The target is small ribosomal subunit protein eS24 from Nitrososphaerota.

Target sequence: MGIKMLEKLSESRNDVIGRSELILVADVDGGTPSRGETIKAVSELLKIDTNRLALVRIKPSFGSSKTLINVRVYDTPEALLIFEPRYRLIRQGLLEPKKEKGRAAS

Starting nanobody sequence: QVQLQESGGGLVQAGGSLRLSCAASGRTSSVAMYGWFRQAPGKEREFVAAIIWRNGKTYDADSVKGRFAISRDNAKNTVYLQMNSLKPEDTAVYYCAAVAIYTVGGGLEFDEYWGQGTQVTVSS

Backbone model:
């Protein structure tokens, strides 16, 4: 499965926190791509390391013939870690879940 | 809040040409991409062509590559589909579609809009 085309449809900038929000359009073989596949493809297109990218949403569009991708690009990895919600960082593998204290096995 | 009106459909002999138009009105400044789709009787709707508004880049389905071309007139907010070397299998209702992007609250949102379609019939 692969992304055959990836283009910017829209870009907006937030200079206060140092990020850009993008809407991209993609053609995809075989169905909706995984979030991991999508992040890799966006990283390659933009020439930006995945530690500066936050995948906000993947949505089928144009009657499911195209896929829309909402991604945020941070100027630095530190800005991403500060401003993105923890659940998204964990989902993207950029932050580990808190380790639970083990309960003693009885 | 985008209205799309297709025109230019009709009956044409195989090998002929036809040009479809899609006039956009309403909040057209928010449209980021236009496209053409078609649906033949008993078949699923299929993608034909698209144009990205900000840079004019176009994409065509393999089934129409080299025969159909999407284009635009920015001043008229109008998108065209030039159809050449028409075949009976191109017979379908052709739909114009648009993806609009706009800001709501703290983020970007997008909606789809569709025209009502125009019939193209290619006789053998």
């Amino acid at each position: 499965m692969g992304i055959k085309m990836l283009e910017k449809l829209s870009e907006s900038r937030n200079d206060v926190i140092g990020r850009s929000e993008l809407i991209l359009v993609a053609d995809v073989d075989g169905g909706t791509p995984s979030r991991g596949e999508t992040i890799k493809a966006v990283s390659e297109l933009l020439k930006i390391d995945t530690n500066r990218l936050a995948l906000v949403r993947i949505k089928p569009s144009f009657g499911s013939s195209k896929t829309l991708i909402n991604v945020r690009v941070y100027d630095t990895p530190e800005a991403l870690l500060i401003f993105e919600p923890r659940y998204r960082l964990i989902r993207q593998g950029l932050l580990e879940p808190k380790k639970e204290k083990g309960r003693a096995a009885s | 809040q985008v209205q799309l009106q297709e025109s230019g459909g009709g009956l044409v002999q195989a090998g002929g040409s036809l040009r479809l138009s899609c006039a956009a009105s309403g909040r057209t400044s928010s449209v980021a991409m236009y496209g053409w789709f078609r649906q033949a009787p008993g078949k699923e709707r299929e993608f034909v062509a698209a144009i990205i508004w900000r840079n004019g880049k176009t994409y065509d389905a393999d089934s129409v590559k080299g025969r159909f071309a999407i284009s635009r007139d920015n001043a008229k907010n109008t998108v065209y589909l030039q159809m050449n070397s028409l075949k009976p299998e191109d017979t379908a209702v052709y739909y114009c579609a648009a993806v609009a992007i706009y800001t709501v609250g703290g983020g970007l949102e997008f909606d789809e809009y569709w025209g009502q379609g125009t019939q193209v019939t290619v006789s053998s």

All structures and outcomes described here are computed predictions, and none has been measured in an experiment.

What does I52H do in the binder's CDR2?

It is expected to reduce affinity sharply. Ile52 rests against target Glu7 and Leu9, and with histidine there the model finds no reliable binding arrangement. A polar ring is probably a poor replacement for a branched hydrocarbon beside a leucine. The starting design remains the parent sequence.

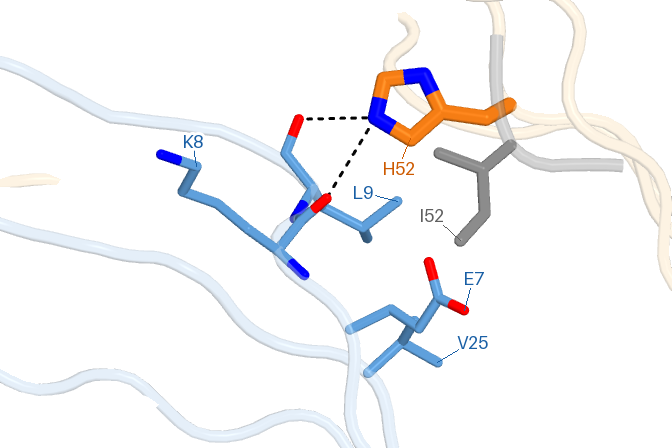
I52H is shown near target Glu7, Lys8, Leu9 and Val25, with the old side chain gray, the new one orange and target residues blue. Dashes in these pictures mark polar contacts in a single prediction; some don't hold up in repeat predictions, and the text doesn't count them.

How does the binder respond to G35Y in CDR1?

This substitution is expected to enhance affinity, and it enters the parent sequence. Gly35 only grazes target Phe62, whereas tyrosine hydrogen-bonds to target Ser61 and lies against Ser61, Phe62 and Lys66. The ring plausibly fills empty space beside this target loop while supplying a polar partner for the serine. Among other shifts, binder Phe37 reaches target Ser64 and binder Asn55 gains a hydrogen bond to Glu7, while binder Glu112 loses its bond to Ser61.

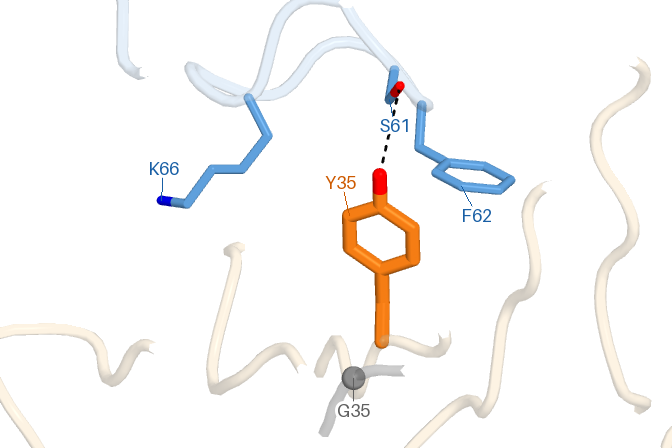
G35Y is shown with target Ser61, Phe62 and Lys66.

What follows from A98K in CDR3?

A large reduction in affinity is expected, so alanine stays. Ala98 has only marginal contact with target Phe62, and the lysine variant cannot be placed on the target with confidence. A long, charged side chain may disturb the base of CDR3.

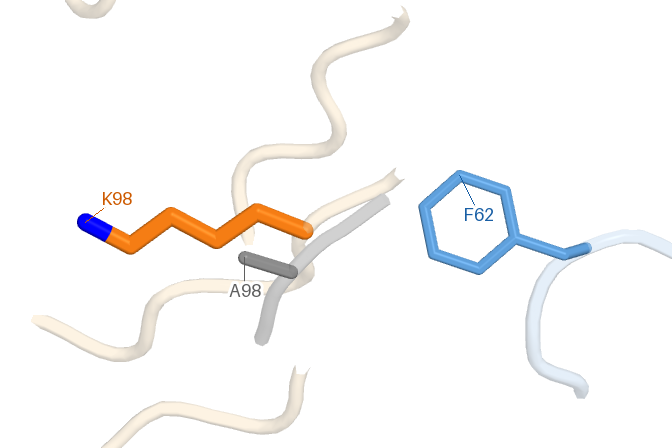
A98K appears beside target Phe62.

How does M33I+A97Y+G106N, spanning CDR1 and CDR3, fare?

The combination is expected to reduce affinity greatly and is dropped. In the parent sequence, Met33 contacts target Leu9 and Val25, Ala97 sits against target Phe62, and Gly106 skims target Ser12, Arg19 and Glu21. The variant yields no dependable complex. Tyrosine might crowd Phe62, or losing glycine might restrict the loop, but this step cannot separate those possibilities.

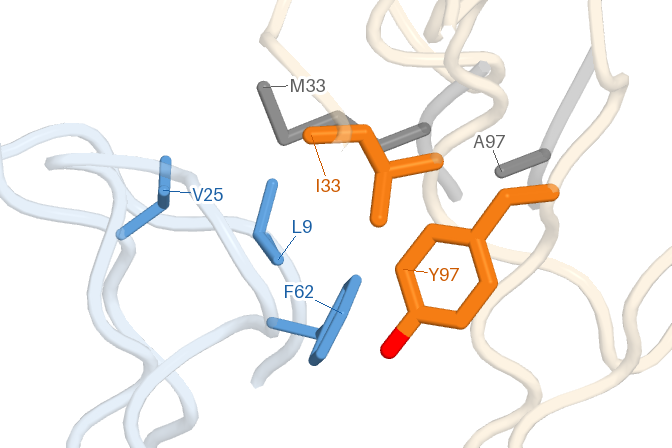
M33I+A97Y is shown with target Leu9, Val25 and Phe62.

What about R54K+L108W+E112F, in CDR2 and CDR3?

Affinity is expected to fall steeply, and none of these is kept. Arg54 hydrogen-bonds to the backbone of target Lys8 and Leu9. Leu108 nestles between the target strands carrying Ser10 to Ser12 and Glu21 to Ile23, while Glu112 forms a salt bridge with target Lys59 and a hydrogen bond to the Phe62 backbone. No convincing bound structure emerges for the variant. Phenylalanine cannot make glutamate's polar interactions and tryptophan may be too bulky, though neither is tested alone.

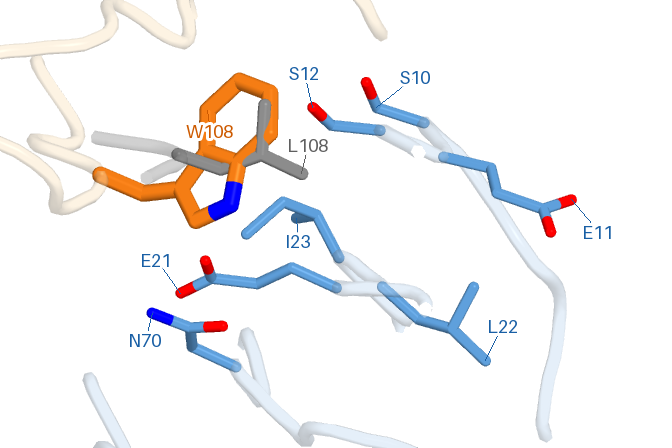
L108W is shown among target Ser10 to Ser12, Glu21 to Ile23, and Asn70.

What happens when CDR3 takes I101F+G107D+Y113F?

This step is expected to reduce affinity severely, leaving the parent sequence unchanged. Ile101 touches target Leu9, Ser10 and Ile23, whereas Gly107 and Tyr113 merely brush target Glu21 and Phe62, respectively. The variant's placement is too uncertain to show new contacts. Crowding by Phe101 and repulsion between Asp107 and target Glu21 are both possible causes.

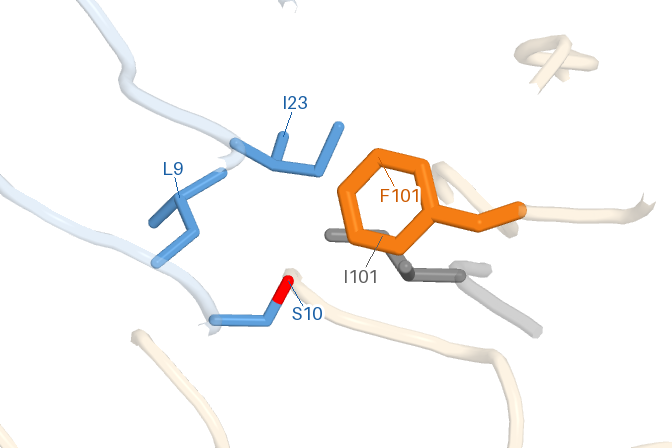
I101F appears with target Leu9, Ser10 and Ile23.

What does Y113W do on its own?

It is expected to reduce affinity, so tyrosine is retained. Tyr113 in CDR3 hardly reaches target Phe62, and tryptophan makes no lasting target contact. Binder Tyr35 loses its packing against target Ser61 and Phe62, although contacts appear elsewhere, including a hydrogen bond from binder Tyr59 to target Glu7. The cost therefore seems indirect, perhaps a change in how the binder sits on the target loop.

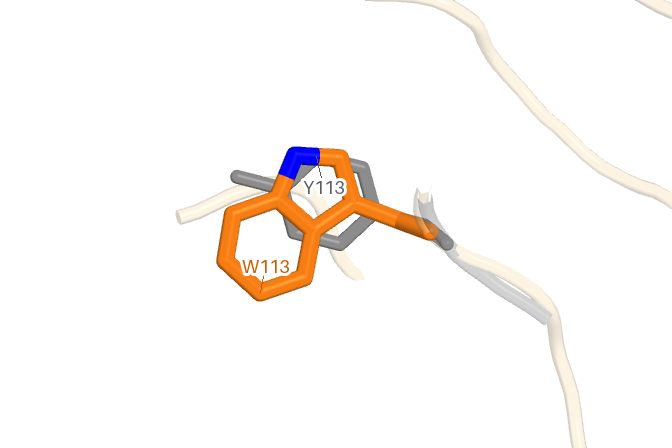
Y113W is shown with no target residue near enough to draw.

How does Y59M in CDR2 compare with the parent sequence?

Predicted affinity is essentially unchanged, and the substitution is not adopted. Tyr59 lies against target Leu6 and Lys66, while methionine keeps Lys66 and exchanges Leu6 for Met5. Binder Asn55 also loses its hydrogen bond to target Glu7. A flexible nonpolar chain apparently serves about as well as the ring.

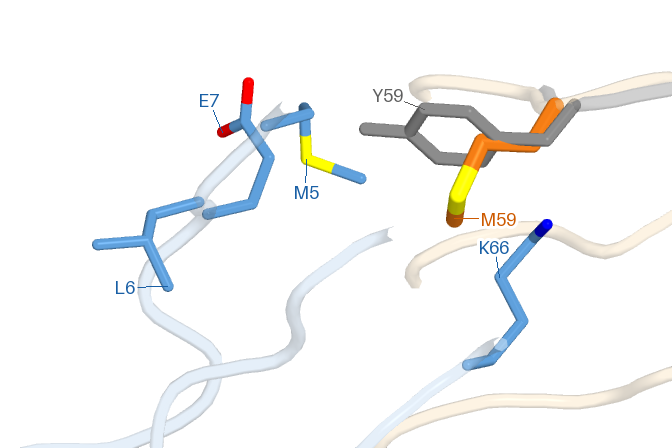
Y59M is shown with target Met5, Leu6, Glu7 and Lys66.

What comes of lengthening a CDR2 amide with N55Q?

Little change in affinity is expected, and Asn55 stays. Glutamine preserves the hydrogen bond to target Glu7 and adds packing against it, but that extra contact brings no evident benefit.

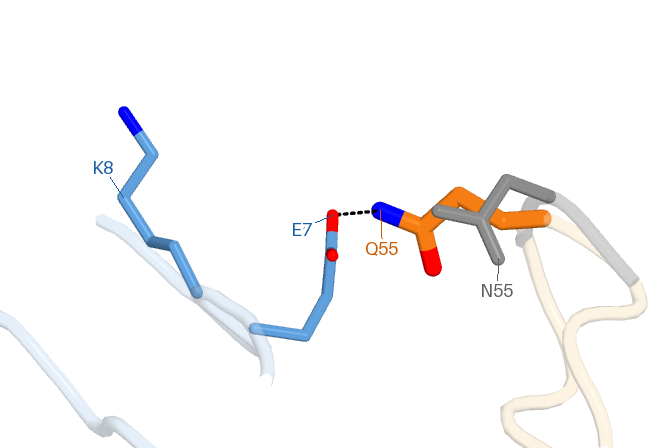
N55Q appears near target Glu7 and Lys8.

What if Y59F removes the tyrosine's hydroxyl?

Affinity is expected to hold steady, so the parent sequence keeps Tyr59. Like methionine, phenylalanine contacts target Met5 and Lys66 in place of Leu6 and Lys66, and the bond between binder Asn55 and target Glu7 disappears. The hydroxyl seems dispensable.

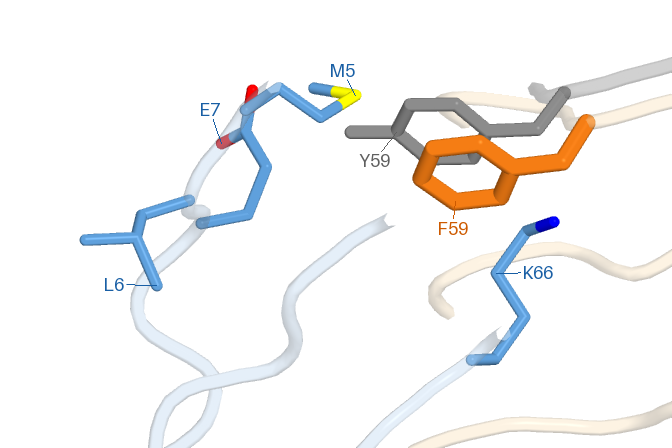
Y59F is shown beside target Met5, Leu6, Glu7 and Lys66.

How does F110W in CDR3 affect the design?

It is expected to enhance affinity and is carried forward. Phe110 contacts target Ile23, Arg57, Lys59 and Leu68, and tryptophan retains all but Lys59. Binder Tyr35 stops packing against target Ser61, and binder Asn55 loses its bond to Glu7, so the contacts alone do not explain the gain. The broader ring may cover Ile23, Leu68 and the hydrocarbon stem of Arg57 more fully.

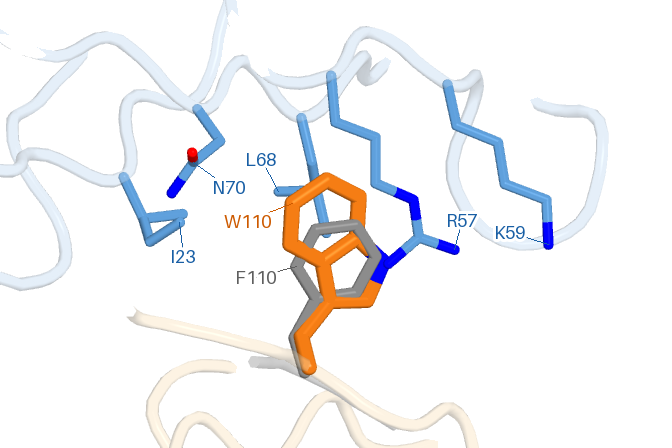
F110W is shown with target Ile23, Arg57, Lys59, Leu68 and Asn70.

What does Y59F do with Trp110 in place?

Again, no appreciable change in affinity is expected, and it is set aside. The ring trades target Leu6 for Met5 while holding Lys66, and binder Tyr35 regains its packing against target Ser61. These adjustments appear to matter little.

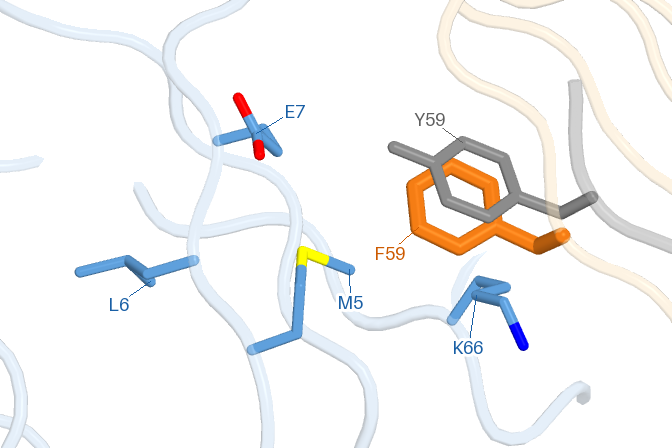
Y59F appears with target Met5, Leu6, Glu7 and Lys66.

And what is the result of Y59F+A100V+I101V?

Together they are expected to enhance affinity, and all three join the parent sequence. Phe59 contacts target Met5 and Lys66 as before. In CDR3, position 100 has no stable target contact as either alanine or valine, and Val101 keeps target Ser10 and Ile23 while giving up Leu9.

Elsewhere, binder Arg54 now lies against target Lys8 and Leu9, and binder Glu112 recovers its hydrogen bond to Ser61. Binder Val99 and Leu108 lose contact with target Phe62 and Ser10, respectively. Since Y59F alone is neutral, the valines may help by reshaping CDR3, but no single substitution can be credited.

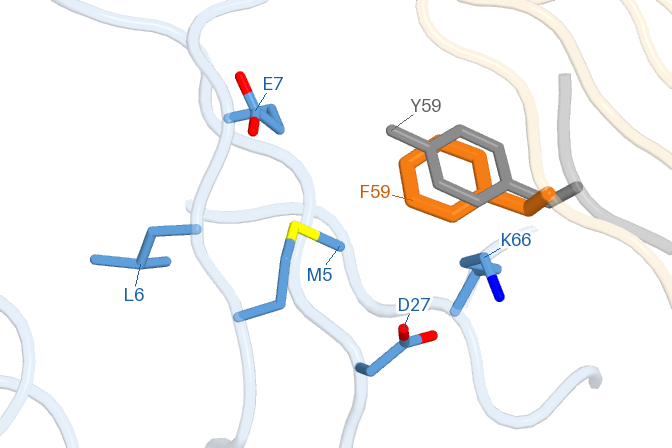
Y59F is shown with target Met5, Leu6, Glu7, Asp27 and Lys66.

Where does Y35Q+A97F+L108G lead?

It is expected to reduce affinity markedly and is discarded. Gln35 lacks tyrosine's hydrogen bond to target Ser61 and only grazes Ser64 and Lys66. Phe97 loses alanine's contact with target Phe62, which binder Phe37 also stops touching. Gly108 keeps a backbone hydrogen bond to target Asn70 but loses the one to Glu21, along with all of leucine's packing. The hold on both the target loop and its strands seems to suffer, although each substitution's share is unknown.

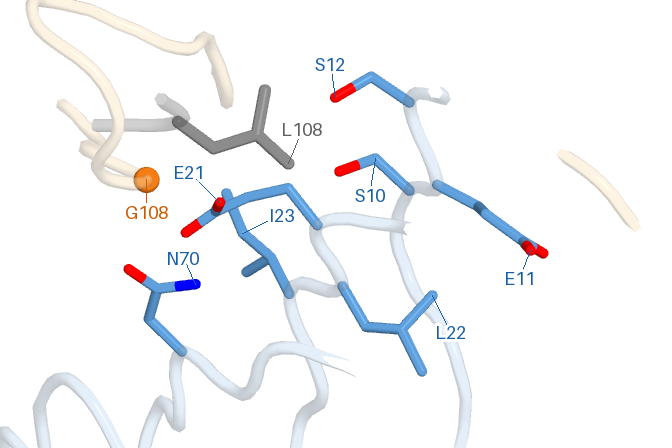
L108G is shown among target Ser10 to Ser12, Glu21 to Ile23, and Asn70.

How does A98K behave in the present parent sequence?

The substitution is expected to reduce affinity, less drastically than before, and is not kept. Alanine and lysine both scarcely touch target Phe62, so the contacts offer no explanation. An effect on the binder's own loop structure would fit both results.

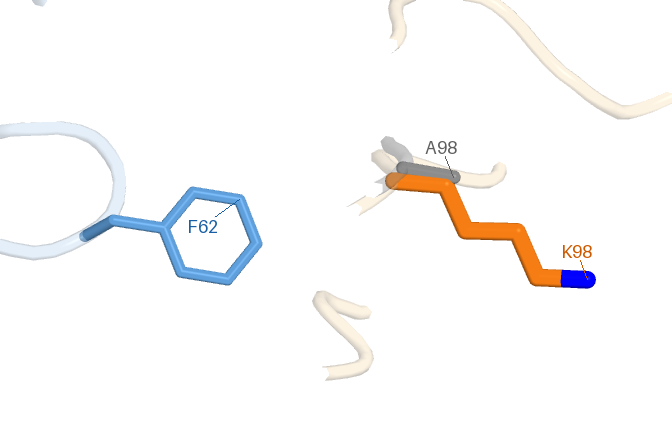
A98K is shown near target Phe62.

What does reversing a CDR2 charge with R54D do?

Expected affinity stays about the same, and Arg54 remains. Arginine rests against target Lys8 and Leu9, whereas aspartate only brushes Leu9. This suggests that neither the packing nor the positive charge contributes much here.

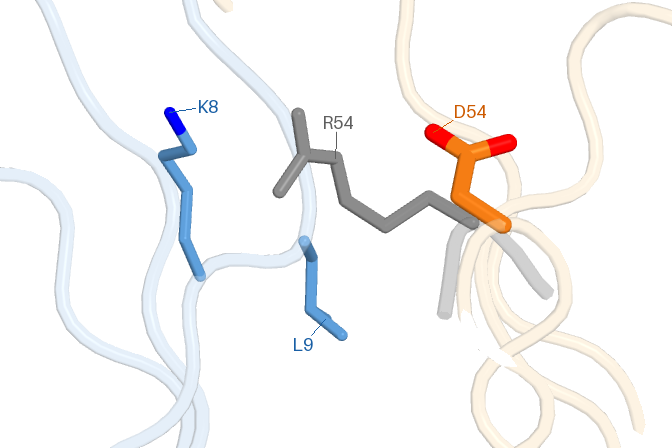
R54D appears beside target Lys8 and Leu9.

Which design comes out best overall?

It carries G35Y+Y59F+A100V+I101V+F110W, a set expected to enhance affinity greatly over the starting design, and its interface is modelled with confidence.

Final sequence: QVQLQESGGGLVQAGGSLRLSCAASGRTSSVAMYYWFRQAPGKEREFVAAIIWRNGKTFDADSVKGRFAISRDNAKNTVYLQMNSLKPEDTAVYYCAAVVVYTVGGGLEWDEYWGQGTQVTVSS

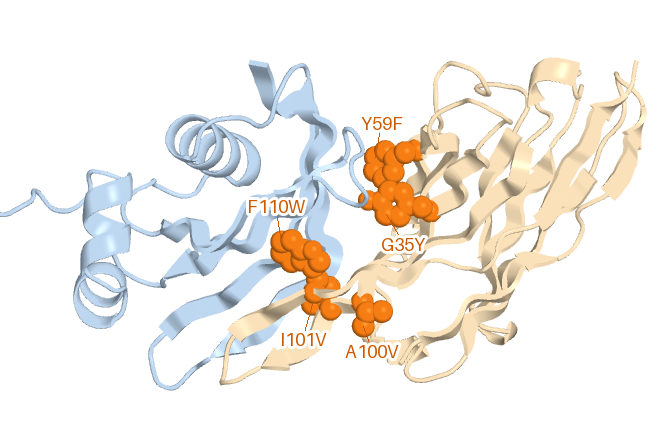
The whole final complex is shown with the target pale blue, the binder pale orange and the side chains that differ from the start as orange spheres.

What does this target want from a binder?

The predictions favor enclosing target Phe62 with aromatic side chains, namely binder Tyr35, Phe37 and Trp114, alongside the small Ala97. Binder Tyr35 and Glu112 add hydrogen bonds to the same target loop. On the target strands, the predictions favor a broad aromatic at binder position 110, over Ile23, Arg57 and Leu68, and a branched nonpolar residue at position 52, beside Leu9. Binder Leu108 and Val101 add hydrocarbon packing around target Ile23, and binder Lys57 and Glu109 form salt bridges with target Glu7 and Arg57, though no step probes those pairs.

Binder positions 54, 55 and 59 tolerate the single substitutions tried. The predictions argue against histidine at 52, lysine at 98 and tryptophan at 113. Large rings at 97 and replacements for Leu108 or Glu112 also look risky, although that evidence comes only from combined substitutions.